Q: The target is a YkgJ family cysteine cluster protein from Hyphomicrobiales.

Target sequence: MAERSCGGCTMCCKVLGIVELDKPAARWCPHCDIGRACRIYEDRPGECRTFHCIWLLRESFGPEWRPDRSKFVMYGSTDKAAFVINVDPTAPDAWRRKPFYENFKQWAVGAVRDHTQLIVMVGDRATVILPDRDVPLGPVAPGDRIVSRRVTVDGKERIEPRVDRAAE

Starting minibinder: RKYKLKESIGDYSFDIEITDKDKDPSDGEYTVTYTATNKKTGKVVTGTKDIYVNYFNDNDGFFTFFFIKVKNERFFFFAEVKKQ

This is the structural model for those sequences.
């Protein structure tokens, strides 16, 4: 159990899609007491139990980073090998505000070097954050993969993200 | 310099140290040294991994993320590393 508490933040109950509950992304979970707590916290489905909010895990992130204020939830995705910033679609540009965007661009430098990804999700739409640019990829469906090619132009490495669509 | 992180994830307890790779921490090169203890069996796995931390701002600390693989499982970590 993390020592920090959510303190009334329930944003993950909105932004996350939960297959086990047939809950689409970006809609409030029916088990959520908005602004207070998950009503079934101790009996959460597996998807929610494996979820780890970065703000909750790292106390050095101040209160402006709490998802109900920043309008995004930060978490790691082990299956995508990516850091995900999942944004409330009612505030689609929230991640671009100071001091958030500057930090994301910093983290992107390490991500490129370490062959990992930094991905912003707004609803079903993805943007890959790179040090030199942000690459909008449009809709990403369940089963799709975000992959990056590394190409060399004039001795300079360029990262080209794209969506590999799942087979139907 | 050393930065320490202790985490319990699933069946594992992680002890993690993040240290400068060389004399000049402004290079951003760090080594992650980890010990993963299986809480059910008591078995221990150790290892290292290299990471890069970008020193863009003169803030008190910089955040980085990385993955550690233990027995075909990937574990996500987010850490603060202070500027030298």
């Amino acid at each position: 159990m993390a020592e920090r508490s959510c303190g009334g933040c329930t944003m993950c109950c909105k932004v996350l899609g939960i297959v086990e509950l047939d809950k689409p992304a970006a809609r409030w979970c029916p088990h959520c007491d908005i602004g207070r707590a998950c009503r079934i916290y101790e009996d959460r489905p597996g998807e929610c139990r494996t979820f780890h909010c970065i703000w909750l895990l790292r106390e050095s992130f101040g209160p402006e980073w709490r998802p109900d204020r920043s309008k995004f939830v930060m978490y790691g995705s082990t299956d995508k090998a990516a850091f995900v910033i999942n944004v409330d679609p009612t505030a689609p540009d929230a991640w671009r505000r100071k001091p958030f965007y500057e930090n994301f661009k910093q983290w992107a430098v390490g991500a490129v070097r370490d062959h990992t990804q930094l991905i912003v999700m707004v609803g079903d739409r993805a943007t890959v954050i790179l040090p030199d640019r942000d690459v909008p990829l449009g809709p990403v469906a369940p089963g799709d993969r975000i992959v990056s090619r590394r190409v060399t132009v004039d001795g300079k490495e360029r990262i080209e993200p794209r969506v590999d669509r799942a087979a139907e | 310099r050393k930065y320490k992180l202790k985490e319990s994830i699933g069946d594992y307890s992680f002890d993690i140290e993040i240290t400068d790779k060389d004399k000049d921490p402004s290079d951003g090169e760090y080594t992650v040294t980890y010990t993963a203890t299986n809480k059910k069996t008591g078995k221990v796995v150790t290892g290292t991994k290299d990471i890069y931390v970008n020193y863009f701002n003169d803030n008190d600390g910089f955040f980085t993320f990385f993955f550690i693989k233990v027995k075909n499982e990937r574990f996500f970590f987010f850490a603060e590393v202070k500027k030298q």

A: All structures and outcomes here are computed predictions, with no experimental measurement behind them.

Q: For binding to the target, is T37I+K40R+F65W+F78H an upgrade or a downgrade?

A: A predicted upgrade, and it becomes the reference, the design that further swaps build on. On binder strand 5, Phe65 lies against target Phe83 and Ala111; the larger Trp65 keeps Phe83 and reaches Trp107 and Leu118. On strand 6, Phe78 meets target Ile54, Phe61, Phe83 and Trp107, whereas His78 sits by Ile54, Leu57 and Arg58, hydrogen bonding to the arginine.

Tryptophan may fill the hydrophobic patch better while histidine suits its polar rim. Binder positions 37 and 40 make no lasting contact, but this variant cannot assign credit to any one swap.

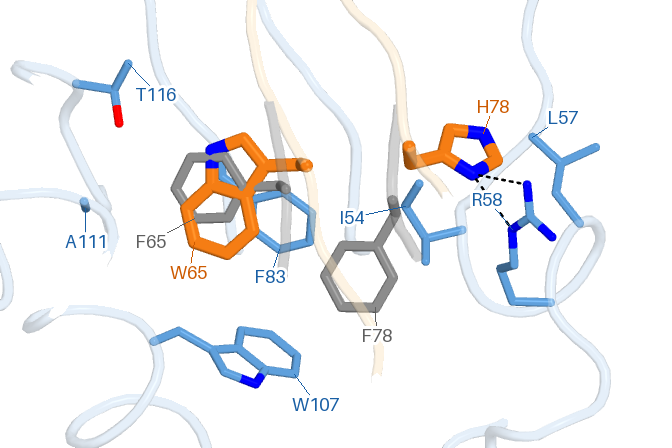
F65W+F78H near target Ile54, Arg58, Phe83 and Trp107, with old side chains gray, new ones orange and target residues blue. Dashes in these pictures mark polar contacts in a single prediction; only those that persist from model to model count as bonds in the text.

Q: True or false: E29S+F67M would cost the binder some of its binding.

A: True, predicted binding drops, so the reference stands. On binder strand 3, Glu29's salt bridge to target Arg113 becomes a hydrogen bond from serine. On strand 5, Met67 keeps Phe67's contacts with target Thr78, Ala81 and Thr116 but loses Ser77 and Ala82. Contacts around target Asp114 also rearrange. Losing the flat ring may be the cost, though neither swap is isolated.

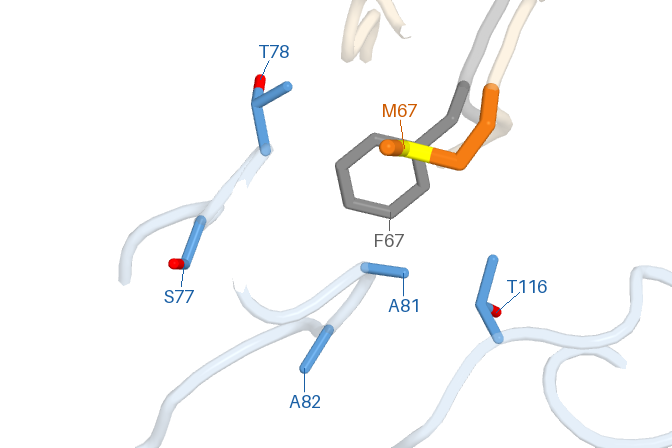
F67M beside target Ser77, Thr78, Ala81, Ala82 and Thr116.

Q: Is F76D likely to hurt the interaction?

A: Yes, it is predicted to hurt badly. Binder Phe76, on strand 6, rests against target Ile54, Gly76 and Phe83. With aspartate, the binder has no reliable placement on the target, plausibly because burying a charge on that nonpolar surface is costly.

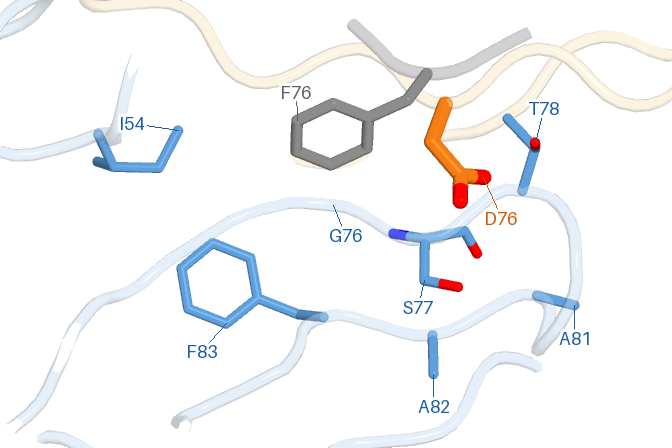
F76D overlaid on the reference pose, near target Ile54, Gly76 and Phe83.

Q: How does S8N+W65F+I68E+H78F change affinity for the target?

A: It lowers predicted affinity sharply and leaves the binding arrangement uncertain. Binder Trp65 and His78 revert to phenylalanine, removing the larger ring by target Trp107 and the polar one by Arg58. Binder Ser8 and Ile68 have no stable target contacts, but strand side chains alternate faces, so Glu68 might put a charge into the binder's own core. These effects cannot be separated here.

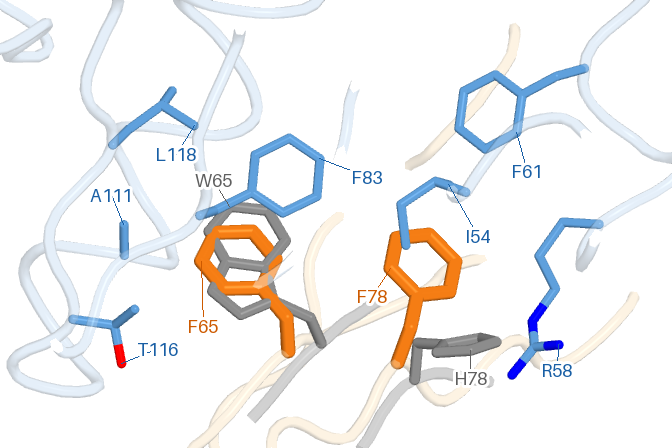
W65F+H78F among target Ile54, Arg58, Phe61, Phe83 and Leu118.

Q: Tell me whether E29M affects how the binder binds.

A: It doesn't appear to in the prediction, and the reference keeps Glu29. Methionine only grazes target Arg113, giving up the salt bridge, and binder Tyr52 loses its backbone hydrogen bond to target Asp114. Both interactions look dispensable here, perhaps because water can satisfy those polar groups instead.

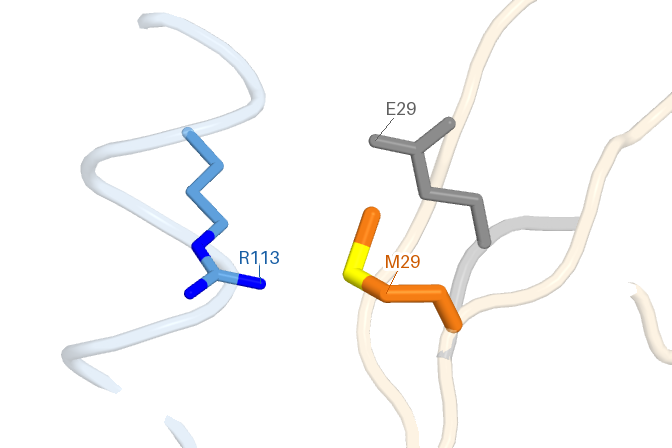
E29M next to target Arg113.

Q: Is the F76L variant an upgrade or a downgrade?

A: A large predicted downgrade, with no trustworthy model of the complex. Leucine is still hydrophobic, so greasiness alone seems insufficient. Taken with the aspartate variant, this suggests that target Ile54, Gly76 and Phe83 favor the breadth of a phenyl ring, which can lie close over a glycine.

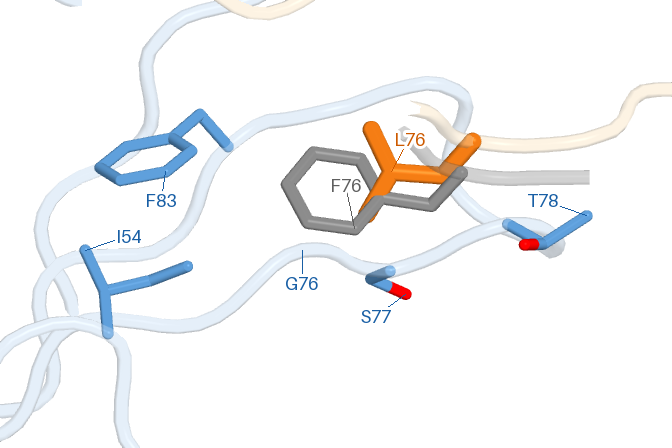
F76L facing target Ile54, Gly76 and Phe83.

Q: True or false: I51E+Y55L+F63A+F67L would cost some binding.

A: True, the predicted loss is large, and the new contacts are uncertain. In the reference, Phe63 on strand 5 nestles among target Ile54, Arg58, Phe61, Phe83 and Trp107, so alanine probably leaves a cavity. Binder Ile51 touches target Asp114, which could repel a glutamate. Binder position 67 also loses its ring, as does 55, which only brushes target Gln106. Any of these may contribute.

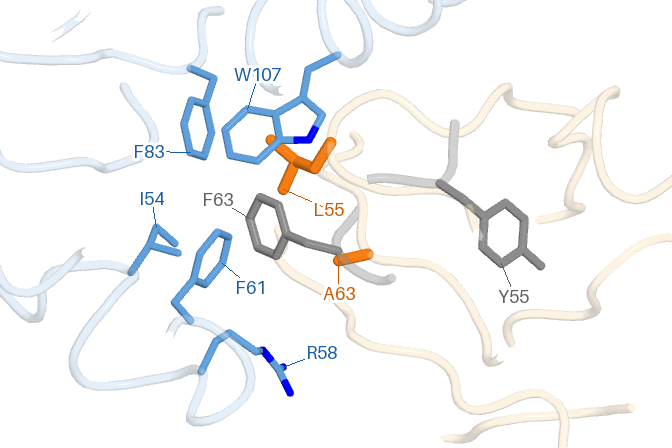
F63A+Y55L overlaid on the reference pose, with target Ile54, Arg58, Phe61, Phe83 and Trp107.

Q: Is F63Y+F67I+F76H+A79I likely to hurt the interaction?

A: Yes, severely in the prediction, and no convincing complex emerges. The binder's rings at 63 and 76, both against target Ile54 and Phe83, become more polar. Its Phe67 gives way to a branched side chain, and Ala79, in slight contact with target Arg58, gains bulk. Polarity on the hydrophobic patch is a plausible cause, but no swap can be singled out.

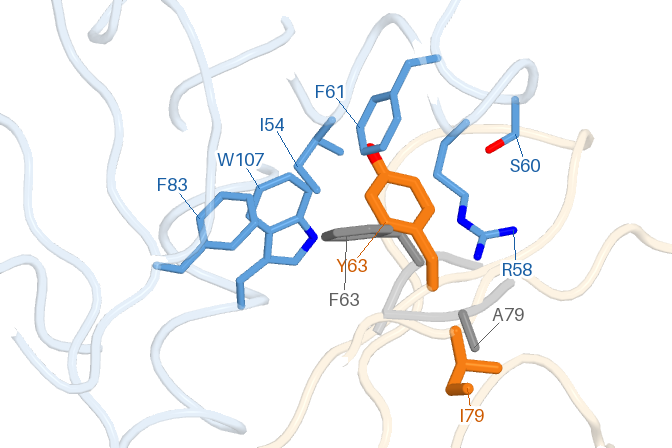
F63Y+A79I overlaid on the reference pose, near target Arg58, Phe61, Phe83 and Trp107.

Q: How does H78Y change affinity?

A: It greatly lowers expected affinity. Binder His78 fits against target Ile54 and Leu57 and hydrogen bonds to Arg58, while the tyrosine variant cannot be placed with confidence. Tyrosine can hydrogen bond too, but may be too long for this geometry.

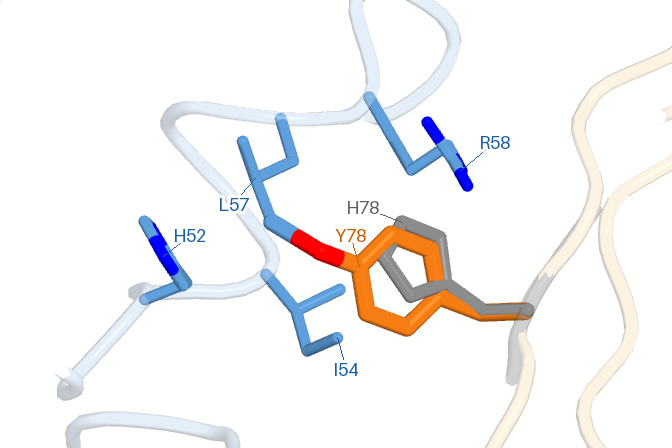
H78Y beside target His52, Ile54, Leu57 and Arg58.

Q: Tell me whether H78R affects binding.

A: It seems to: modelled binding weakens greatly, again without a dependable structure. Arginine would put a long, positive side chain where histidine bonds to target Arg58, so repulsion may add to a poor fit.

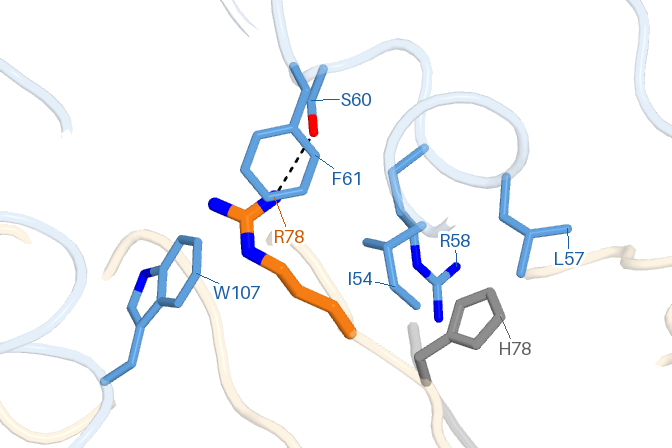
H78R among target Ile54, Leu57, Arg58 and Phe61.

Q: Is E80K an upgrade or a downgrade?

A: A steep predicted downgrade, leaving the binder's placement unresolved. Its Glu80, on strand 6, lies against target Arg58 and hydrogen bonds to the side chain and backbone of Ser60. Lysine cannot act as the acceptor that glutamate is, and its charge probably sits poorly near the arginine.

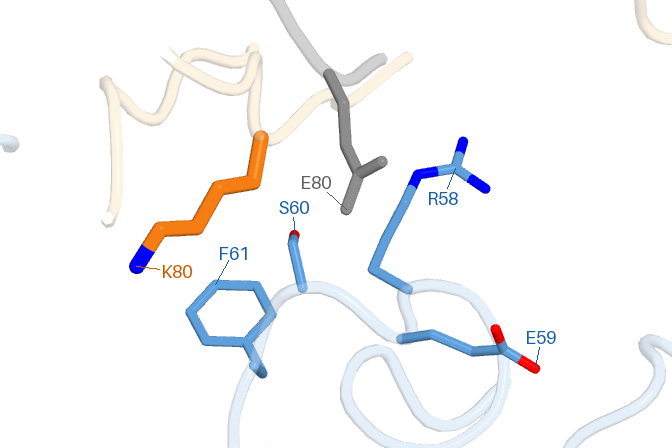
E80K near target Arg58, Glu59, Ser60 and Phe61.

Q: True or false: V44K+F56Y would cost the binder some binding.

A: False; it gains predicted binding and becomes the reference. In a binder loop, Phe56 contacts target Phe61 and Asn103, while Tyr56 lies against Glu102 and Gln106. The hydroxyl may suit these polar neighbors. Binder position 44, on strand 4, has no persistent contact either way, though Lys44 could help indirectly.

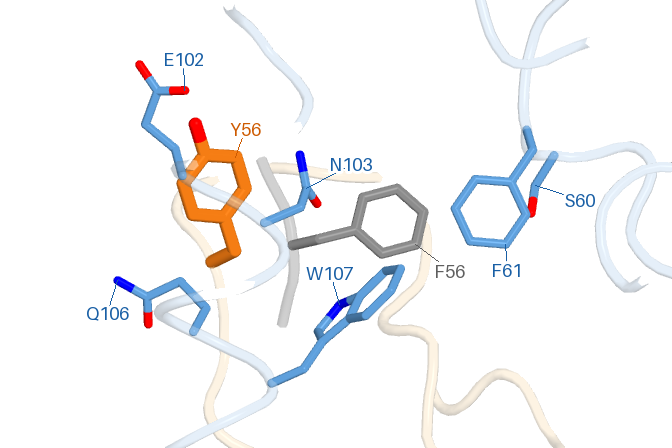
F56Y with target Phe61, Glu102, Asn103 and Gln106.

Q: Is N59S likely to hurt the interaction?

A: No, it is predicted to help a great deal, and Ser59 joins the reference. Neither residue at this binder loop position holds a target contact, but nearby Tyr56 gains a hydrogen bond to target Asn103. Serine may let the loop settle differently, though the contacts don't fully explain so large a gain.

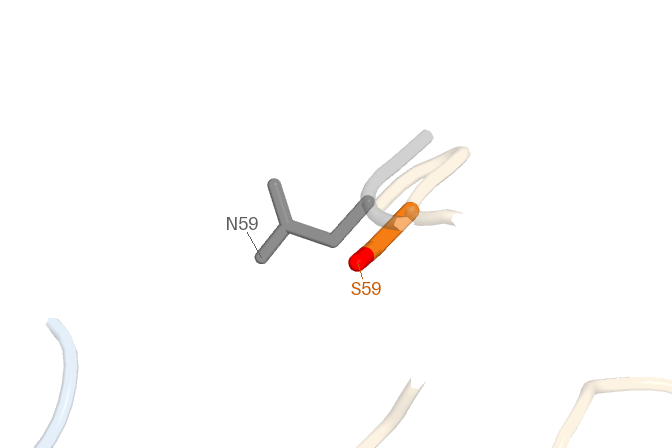
N59S, with no target residue close enough to draw.

Q: How does D15S+E29L change affinity?

A: Computed affinity falls steeply, so both swaps are dropped. Leu29 loses the salt bridge to target Arg113, and binder position 15, on strand 2, has no stable contact before or after. Among other shifts, binder Tyr56 loses its bond to target Asn103, and Trp65 leaves target Leu118. Since methionine is tolerated at 29 in the earlier reference, the salt bridge alone is an unlikely explanation; an indirect effect of either swap is possible.

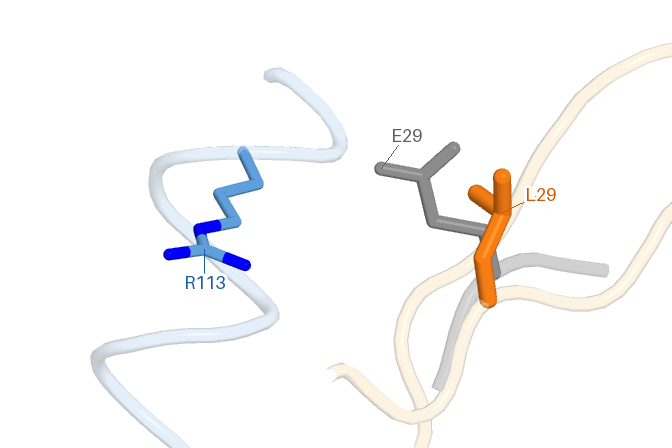
E29L next to target Arg113.

Q: Tell me whether H78F affects binding.

A: It seems to: predicted binding is much weaker, and His78 stays. Phenylalanine gains target Phe61 and Phe83 and makes a backbone hydrogen bond with Arg58, but loses Leu57 and histidine's side-chain bond to Arg58. Binder Phe63 also loses target Ile54 and Arg58, and Tyr56 its bond to target Asn103. With tyrosine and arginine faring poorly too, position 78 appears to need a compact polar ring.

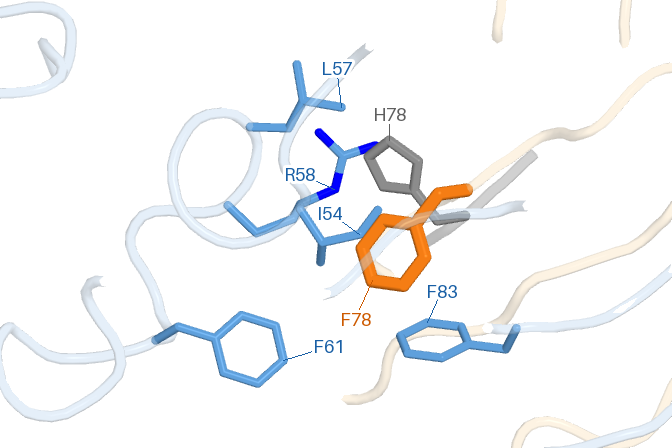
H78F among target Ile54, Leu57, Arg58, Phe61 and Phe83.

Q: Which design is best overall?

A: The one carrying T37I+K40R+V44K+F56Y+N59S+F65W+F78H. It is predicted to bind far better than the start, with a confidently modelled interface.

Final sequence: RKYKLKESIGDYSFDIEITDKDKDPSDGEYTVTYTAINKRTGKKVTGTKDIYVNYYNDSDGFFTWFFIKVKNERFFFHAEVKKQ

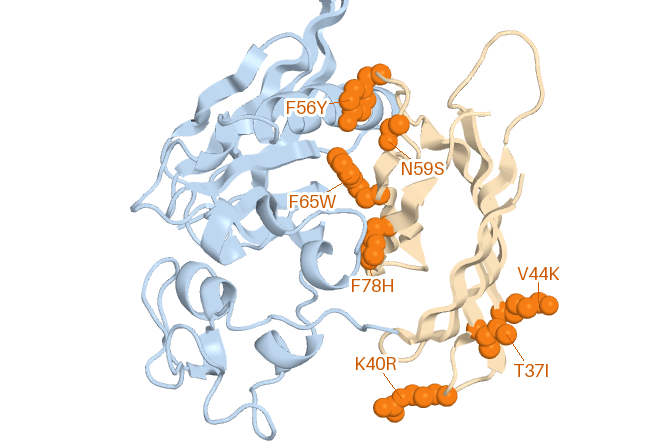
The final complex, with the target pale blue, the binder pale orange and side chains that differ from the start as orange spheres.

Q: What does this target want from a binder?

A: The predictions favor an aromatic face on strands 5 and 6. Binder Phe63, Trp65 and Phe76 cover the patch around target Ile54, Phe83 and Trp107, while Phe67 covers target Ser77, Thr78, Ala81 and Ala82. Of these, only Phe76 is tested by single swaps.

At the rim, they favor well-fitted polar partners: binder His78 for target Arg58, Glu80 for target Ser60, and Tyr56 for target Asn103, supported by Ser59 in the binder loop. The salt bridge from binder Glu29 appears optional.

They disfavor aspartate or leucine at binder position 76, phenylalanine, tyrosine or arginine at 78, lysine at 80, and combinations that replace several of the central rings at once.